Biochemist: The target is a nucleotidyltransferase family protein from Zobellella, possibly a single domain of it.

Its sequence is: MIEWSLSERELVLSLLRRHLPPEIRVSVFGSRTKAGKSRPYSDLDLLLTGPDKIPRALLFQLEEAFEQSTLPYRVDIVDAHRISPSFLAAILEDGTELDWRATA

The starting design, a 65-residue minibinder, is: QSPFELSPEEERIFEEMLRQLPGKRLSASQYYAVIYYYLENGLISDEAAFRLKRAARRYVRRLAQ

What does the site look like?

Structural biologist: The target offers a hydrophobic patch of Phe29, Val78 and Phe87, the acidic residues Asp43, Asp45, Glu63 and Asp76, and the basic Arg56 and Arg74. The binder meets them mainly with its second and third helices. Every structure and effect here is a computational prediction, with no confirmation by experiment.

Biochemist: With that design as the template, what do Asp46Ser, Arg51Ala and Arg57Trp do?

Structural biologist: They are predicted to impair binding severely, leaving no reliable pose. In the template, Asp46 forms a salt bridge with target Arg56, and Arg57 with target Asp43 and Asp76, while Arg51 only grazes target Phe87. Losing those charge pairs is a likely cause.

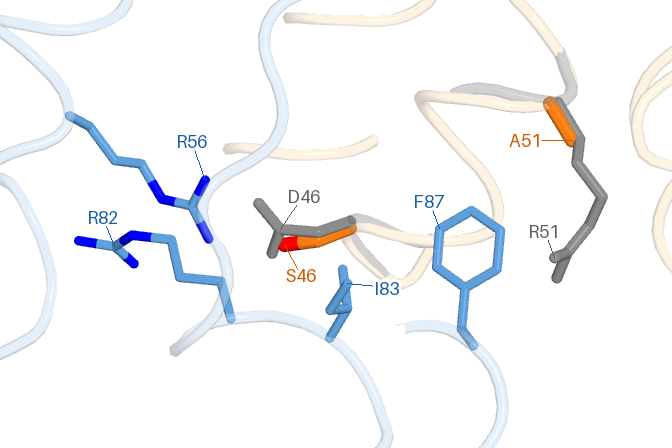
Asp46Ser and Arg51Ala, laid onto the template's pose near target Arg56, Arg82 and Phe87, with old side chains gray, new ones orange and target residues blue. These views use one predicted model apiece and draw its polar contacts as dashes; some don't hold up in repeat predictions, and the text doesn't count them.

Biochemist: What about Ser2Asn, Glu10Asp and Tyr59Arg?

Structural biologist: They are predicted to be tolerated, without gain, so the template stays. None of these positions steadily contacts the target before or after.

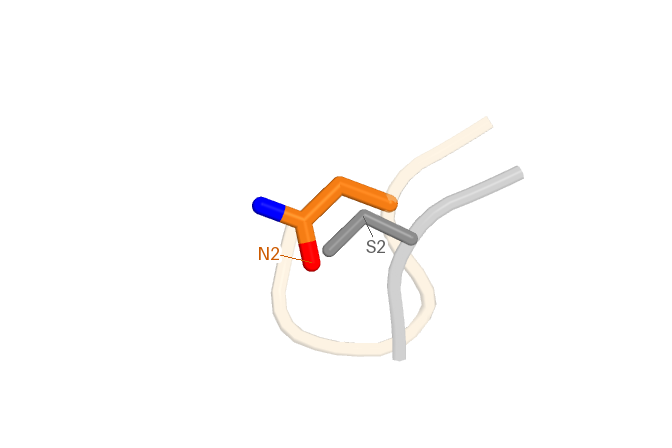
Ser2Asn, with no target residue near enough to draw.

Biochemist: And Leu39Trp?

Structural biologist: It comes out far behind in the prediction. Leu39, on helix 2, rests against target Arg56, and with tryptophan no dependable complex emerges. The indole may be too bulky there.

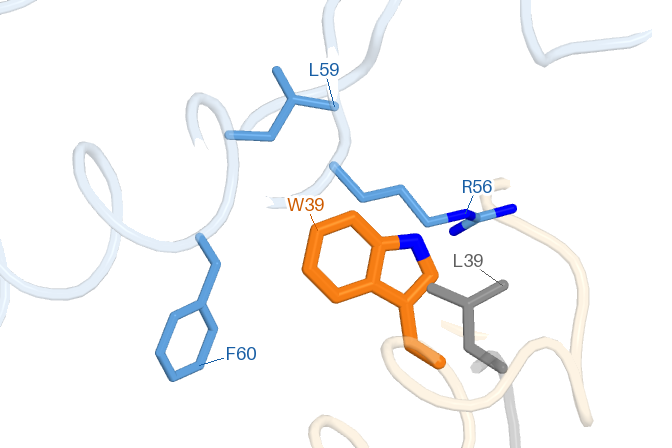
Leu39Trp beside target Arg56, Leu59 and Phe60.

Biochemist: How do Tyr32Gln, Phe50Ile and Arg57Trp fare?

Structural biologist: The predicted effect is negative. Phe50, on helix 3, touches target Phe29, Asp45, Asp76, Val78 and Phe87, whereas the smaller isoleucine reaches only Val78 and Phe87. Trp57 lies against target Asp43 and Asp76 but cannot form salt bridges, and binder positions 29 and 32 lose target Arg74. A new bridge from binder Arg54 to target Asp76 apparently cannot compensate.

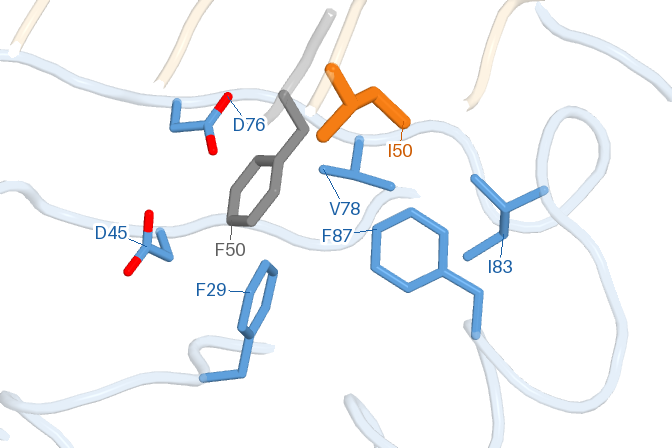
Phe50Ile among target Phe29, Asp76, Val78 and Phe87.

Biochemist: What follows from Ser29Ala, Tyr36Glu and Glu47Val?

Structural biologist: This step is predicted to be very damaging, and the binder's placement becomes uncertain. The original side chains hydrogen-bond to target Arg74, Glu63 and Ser84, respectively. Alanine and valine cannot, and Glu36 might repel target Glu63, but the contributions cannot be separated.

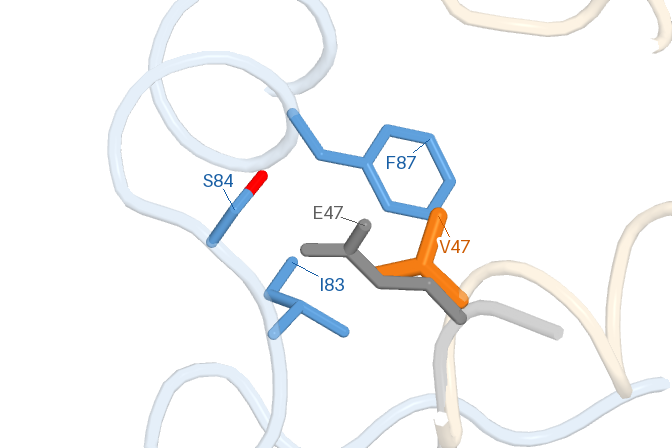
Glu47Val near target Ile83, Ser84 and Phe87.

Biochemist: Suppose Ser29Ala comes with Lys24Glu and Leu26Ser?

Structural biologist: Predicted binding is about the same, and the template stays. Loop positions 24 and 26 make no lasting contact either way. Ala29 gives up the hydrogen bond to target Arg74, which suggests that bond is dispensable.

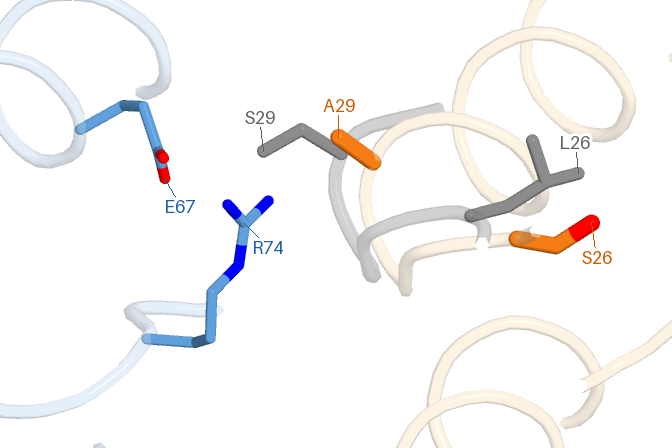
Ser29Ala and Leu26Ser with target Glu67 and Arg74.

Biochemist: What does Pro3Tyr do?

Structural biologist: It comes out level in the prediction and is not kept. This loop residue retains target Phe87 and Ala90 and adds Phe29. Binder Phe4 also reaches target Gly30, and binder Arg54 bridges to target Asp43 and Asp76. The contacts do not explain why nothing is gained.

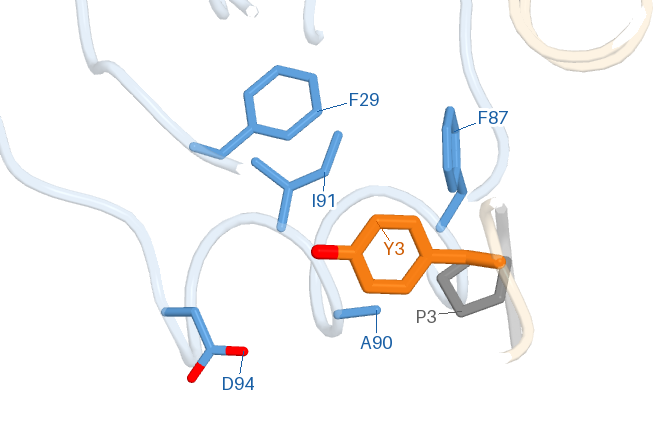
Pro3Tyr near target Phe29, Phe87 and Ala90.

Biochemist: And Glu40Met?

Structural biologist: It is predicted to improve binding and enters the template. Glu40, on helix 2, has no steady partner, while methionine lies against target Arg56. Its flexible, nonpolar chain probably suits the arginine's aliphatic stem.

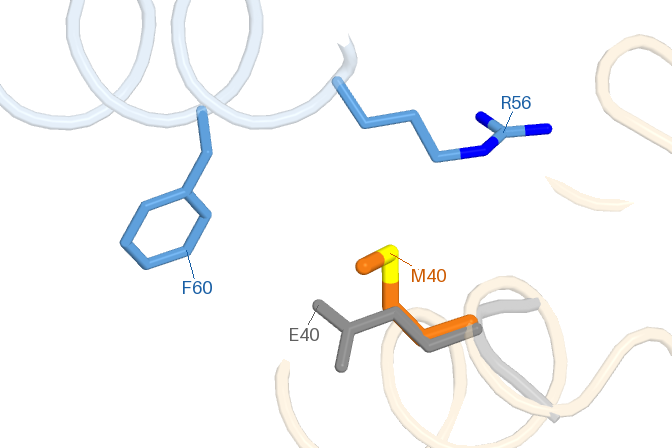
Glu40Met beside target Arg56 and Phe60.

Biochemist: How about Met40Trp, Phe50Asn and Arg61His?

Structural biologist: That variant is predicted to bind far more weakly, with no trustworthy pose. It replaces the methionine against target Arg56, puts a small polar group at the hydrophobic patch, and removes the arginine that pairs with target Asp43. Any of these could contribute.

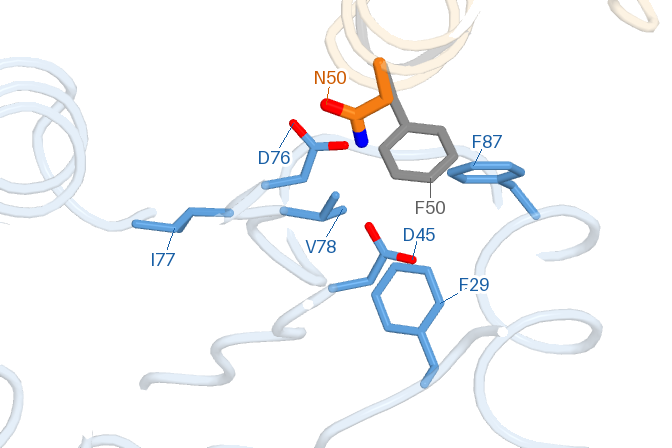
Phe50Asn, laid onto the template's pose among target Phe29, Val78 and Phe87.

Biochemist: What does Asp46Ser do alone?

Structural biologist: The predicted effect is strongly negative. Serine still touches target Arg82, but the salt bridge to target Arg56 becomes a hydrogen bond. Binder Met40 also loses that arginine, and binder Arg57 loses target Arg74. The negative charge seems important, perhaps holding target Arg56 in place.

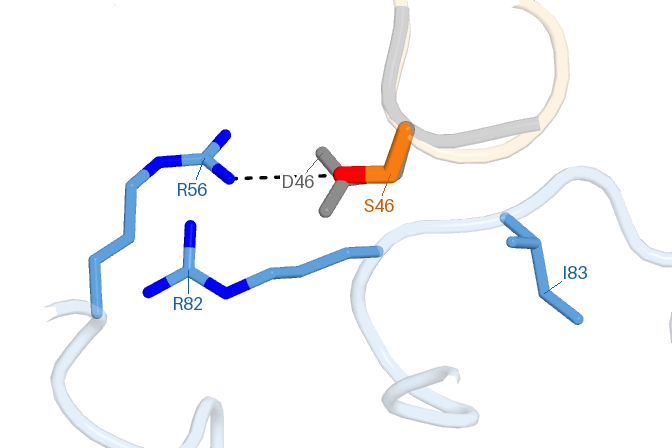
Asp46Ser near target Arg56, Arg82 and Ile83.

Biochemist: And Phe4Val, Glu47Lys and Arg57Glu together?

Structural biologist: They fall far behind in the prediction, and no convincing complex forms. In the template, Phe4 and Glu47 touch target Phe87, and Glu47 hydrogen-bonds to target Ser84. Lysine cannot accept such bonds, and Glu57 would face target Asp43 and Asp76, so repulsion is plausible too.

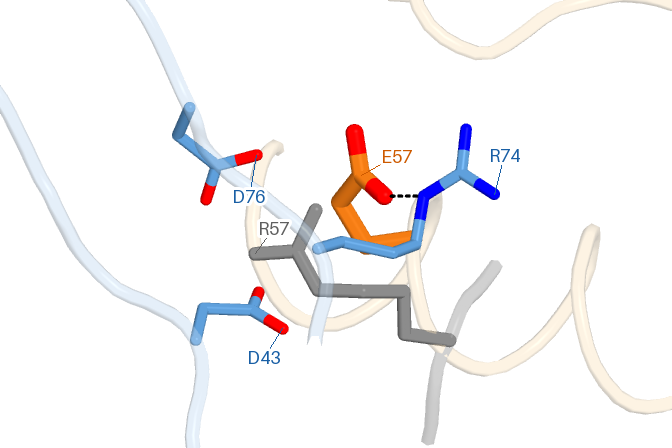
Arg57Glu with target Asp43, Arg74 and Asp76.

Biochemist: What about Phe4Leu?

Structural biologist: It is predicted to impair binding. Both side chains touch target Phe87, so the contacts alone do not explain it, though two aromatic rings may fit together better.

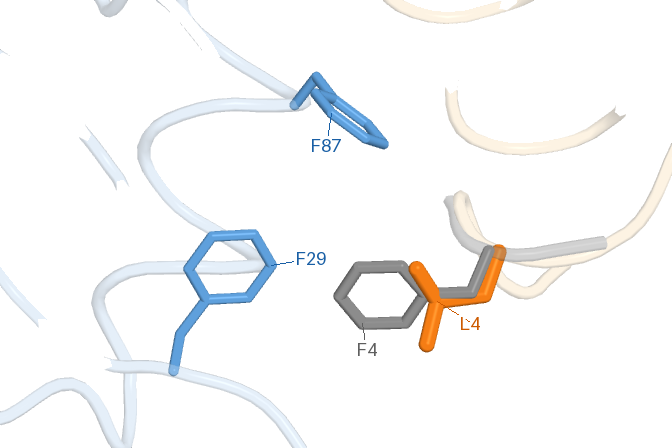
Phe4Leu near target Phe29 and Phe87.

Biochemist: How do Leu39Trp, Glu47Tyr and Arg57Lys turn out?

Structural biologist: They are predicted to be highly damaging, leaving the pose unresolved. They alter the partners of target Arg56, Ser84, Asp43 and Asp76. Leu39Trp alone has a similar effect, so this says little about the other changes.

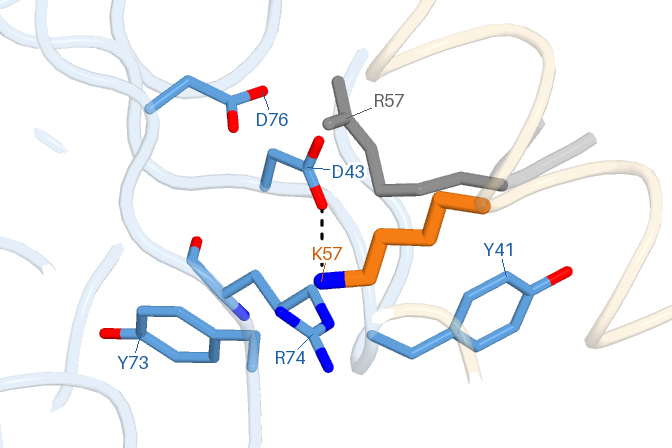
Arg57Lys among target Tyr41, Asp43, Arg74 and Asp76.

Biochemist: And Glu47Asp?

Structural biologist: This variant is predicted to bind more tightly and becomes the template. Aspartate keeps the hydrogen bonds to the backbone and side chain of target Ser84 and the contact with target Phe87, and now also nestles against that serine. The shorter chain probably fits this loop more snugly.

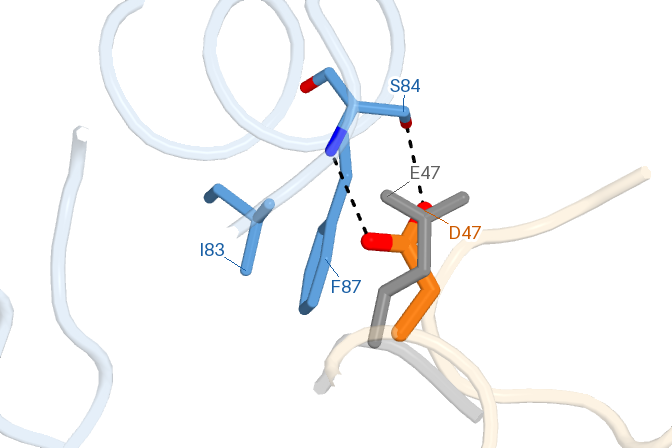
Glu47Asp beside target Ile83, Ser84 and Phe87.

Biochemist: What happens with Met40Glu, Asp47Glu and Ala55Phe?

Structural biologist: The step comes out behind in the prediction. Met40 touches target Arg56 and Phe60 in this template, and glutamate keeps only Phe60. Glu47 retains its hydrogen bonds but loses the packing against target Ser84, as binder Tyr36 does against target Glu63. Position 55 has no steady partner, so undoing the two adopted changes is the likelier cause.

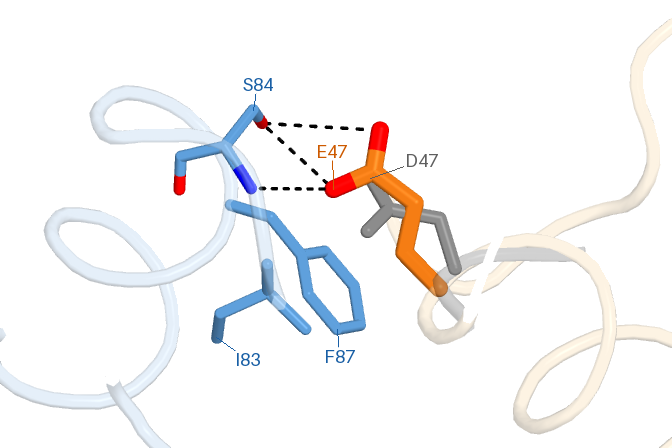
Asp47Glu near target Ile83, Ser84 and Phe87.

Biochemist: What about Ala28Ile, Tyr32Glu and Tyr36Asn?

Structural biologist: These helix 2 changes are predicted to be advantageous, and all join the template. Tyr32 only brushes the target, whereas Glu32 forms a salt bridge with target Arg74, which position 28 continues to touch. Asn36 preserves the hydrogen bond to target Glu63 and the contact with target Phe60. Binder Leu39 gains target Phe60 and binder Arg54 bridges to target Asp45, although binder Met40 loses target Arg56 and binder Arg57 nears the like charge of target Arg74. The Glu32 bridge may be responsible, but no variant isolates it.

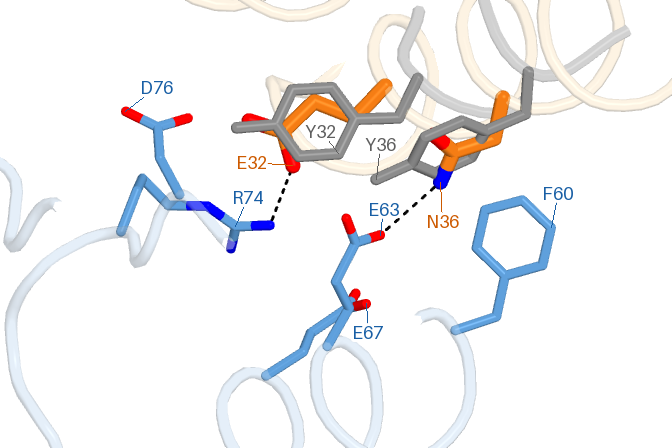
Tyr36Asn and Tyr32Glu with target Phe60, Glu63 and Arg74.

Biochemist: And Leu39Phe?

Structural biologist: The predicted effect is negative. Phenylalanine still touches target Arg56 and Phe60, but binder Asn36 loses both target Phe60 and its hydrogen bond to target Glu63. As with tryptophan, extra bulk may disturb the fit.

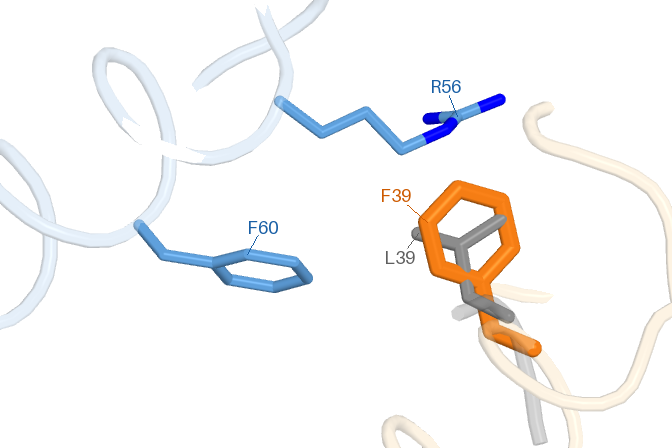
Leu39Phe beside target Arg56 and Phe60.

Biochemist: Which design is best overall?

Structural biologist: The one carrying Ala28Ile, Tyr32Glu, Tyr36Asn, Glu40Met and Glu47Asp. It comes out far ahead of the start in the prediction, with a confidently modelled interface.

Its sequence is: QSPFELSPEEERIFEEMLRQLPGKRLSISQYEAVINYYLMNGLISDDAAFRLKRAARRYVRRLAQ

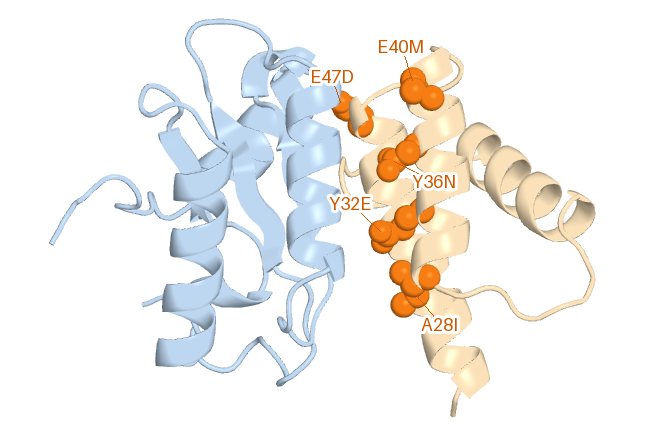
The final complex, with the target pale blue, the binder pale orange and side chains that differ from the start as orange spheres.

Biochemist: So what does this target want from a binder?

Structural biologist: On helix 3, the predictions favor a negative charge at position 46 for target Arg56, and aspartate over glutamate at 47 for target Ser84. They also appear to favor Phe50 on the hydrophobic patch and Arg57 against target Asp43 and Asp76, though that evidence comes from combined changes. Binder Lys53, Arg54 and Arg61 pair with the same acidic surface.

On helix 2, they favor Leu39 and Met40 near target Arg56 and Phe60, and Ile28, Glu32 and Asn36 as a set facing target Arg74 and Glu63. At position 4, phenylalanine is preferred to leucine beside target Phe87. They argue against aromatic bulk at 39 and losing the charge at 46, and, less certainly, against shrinking 50 or removing or reversing the charges at 47 and 57.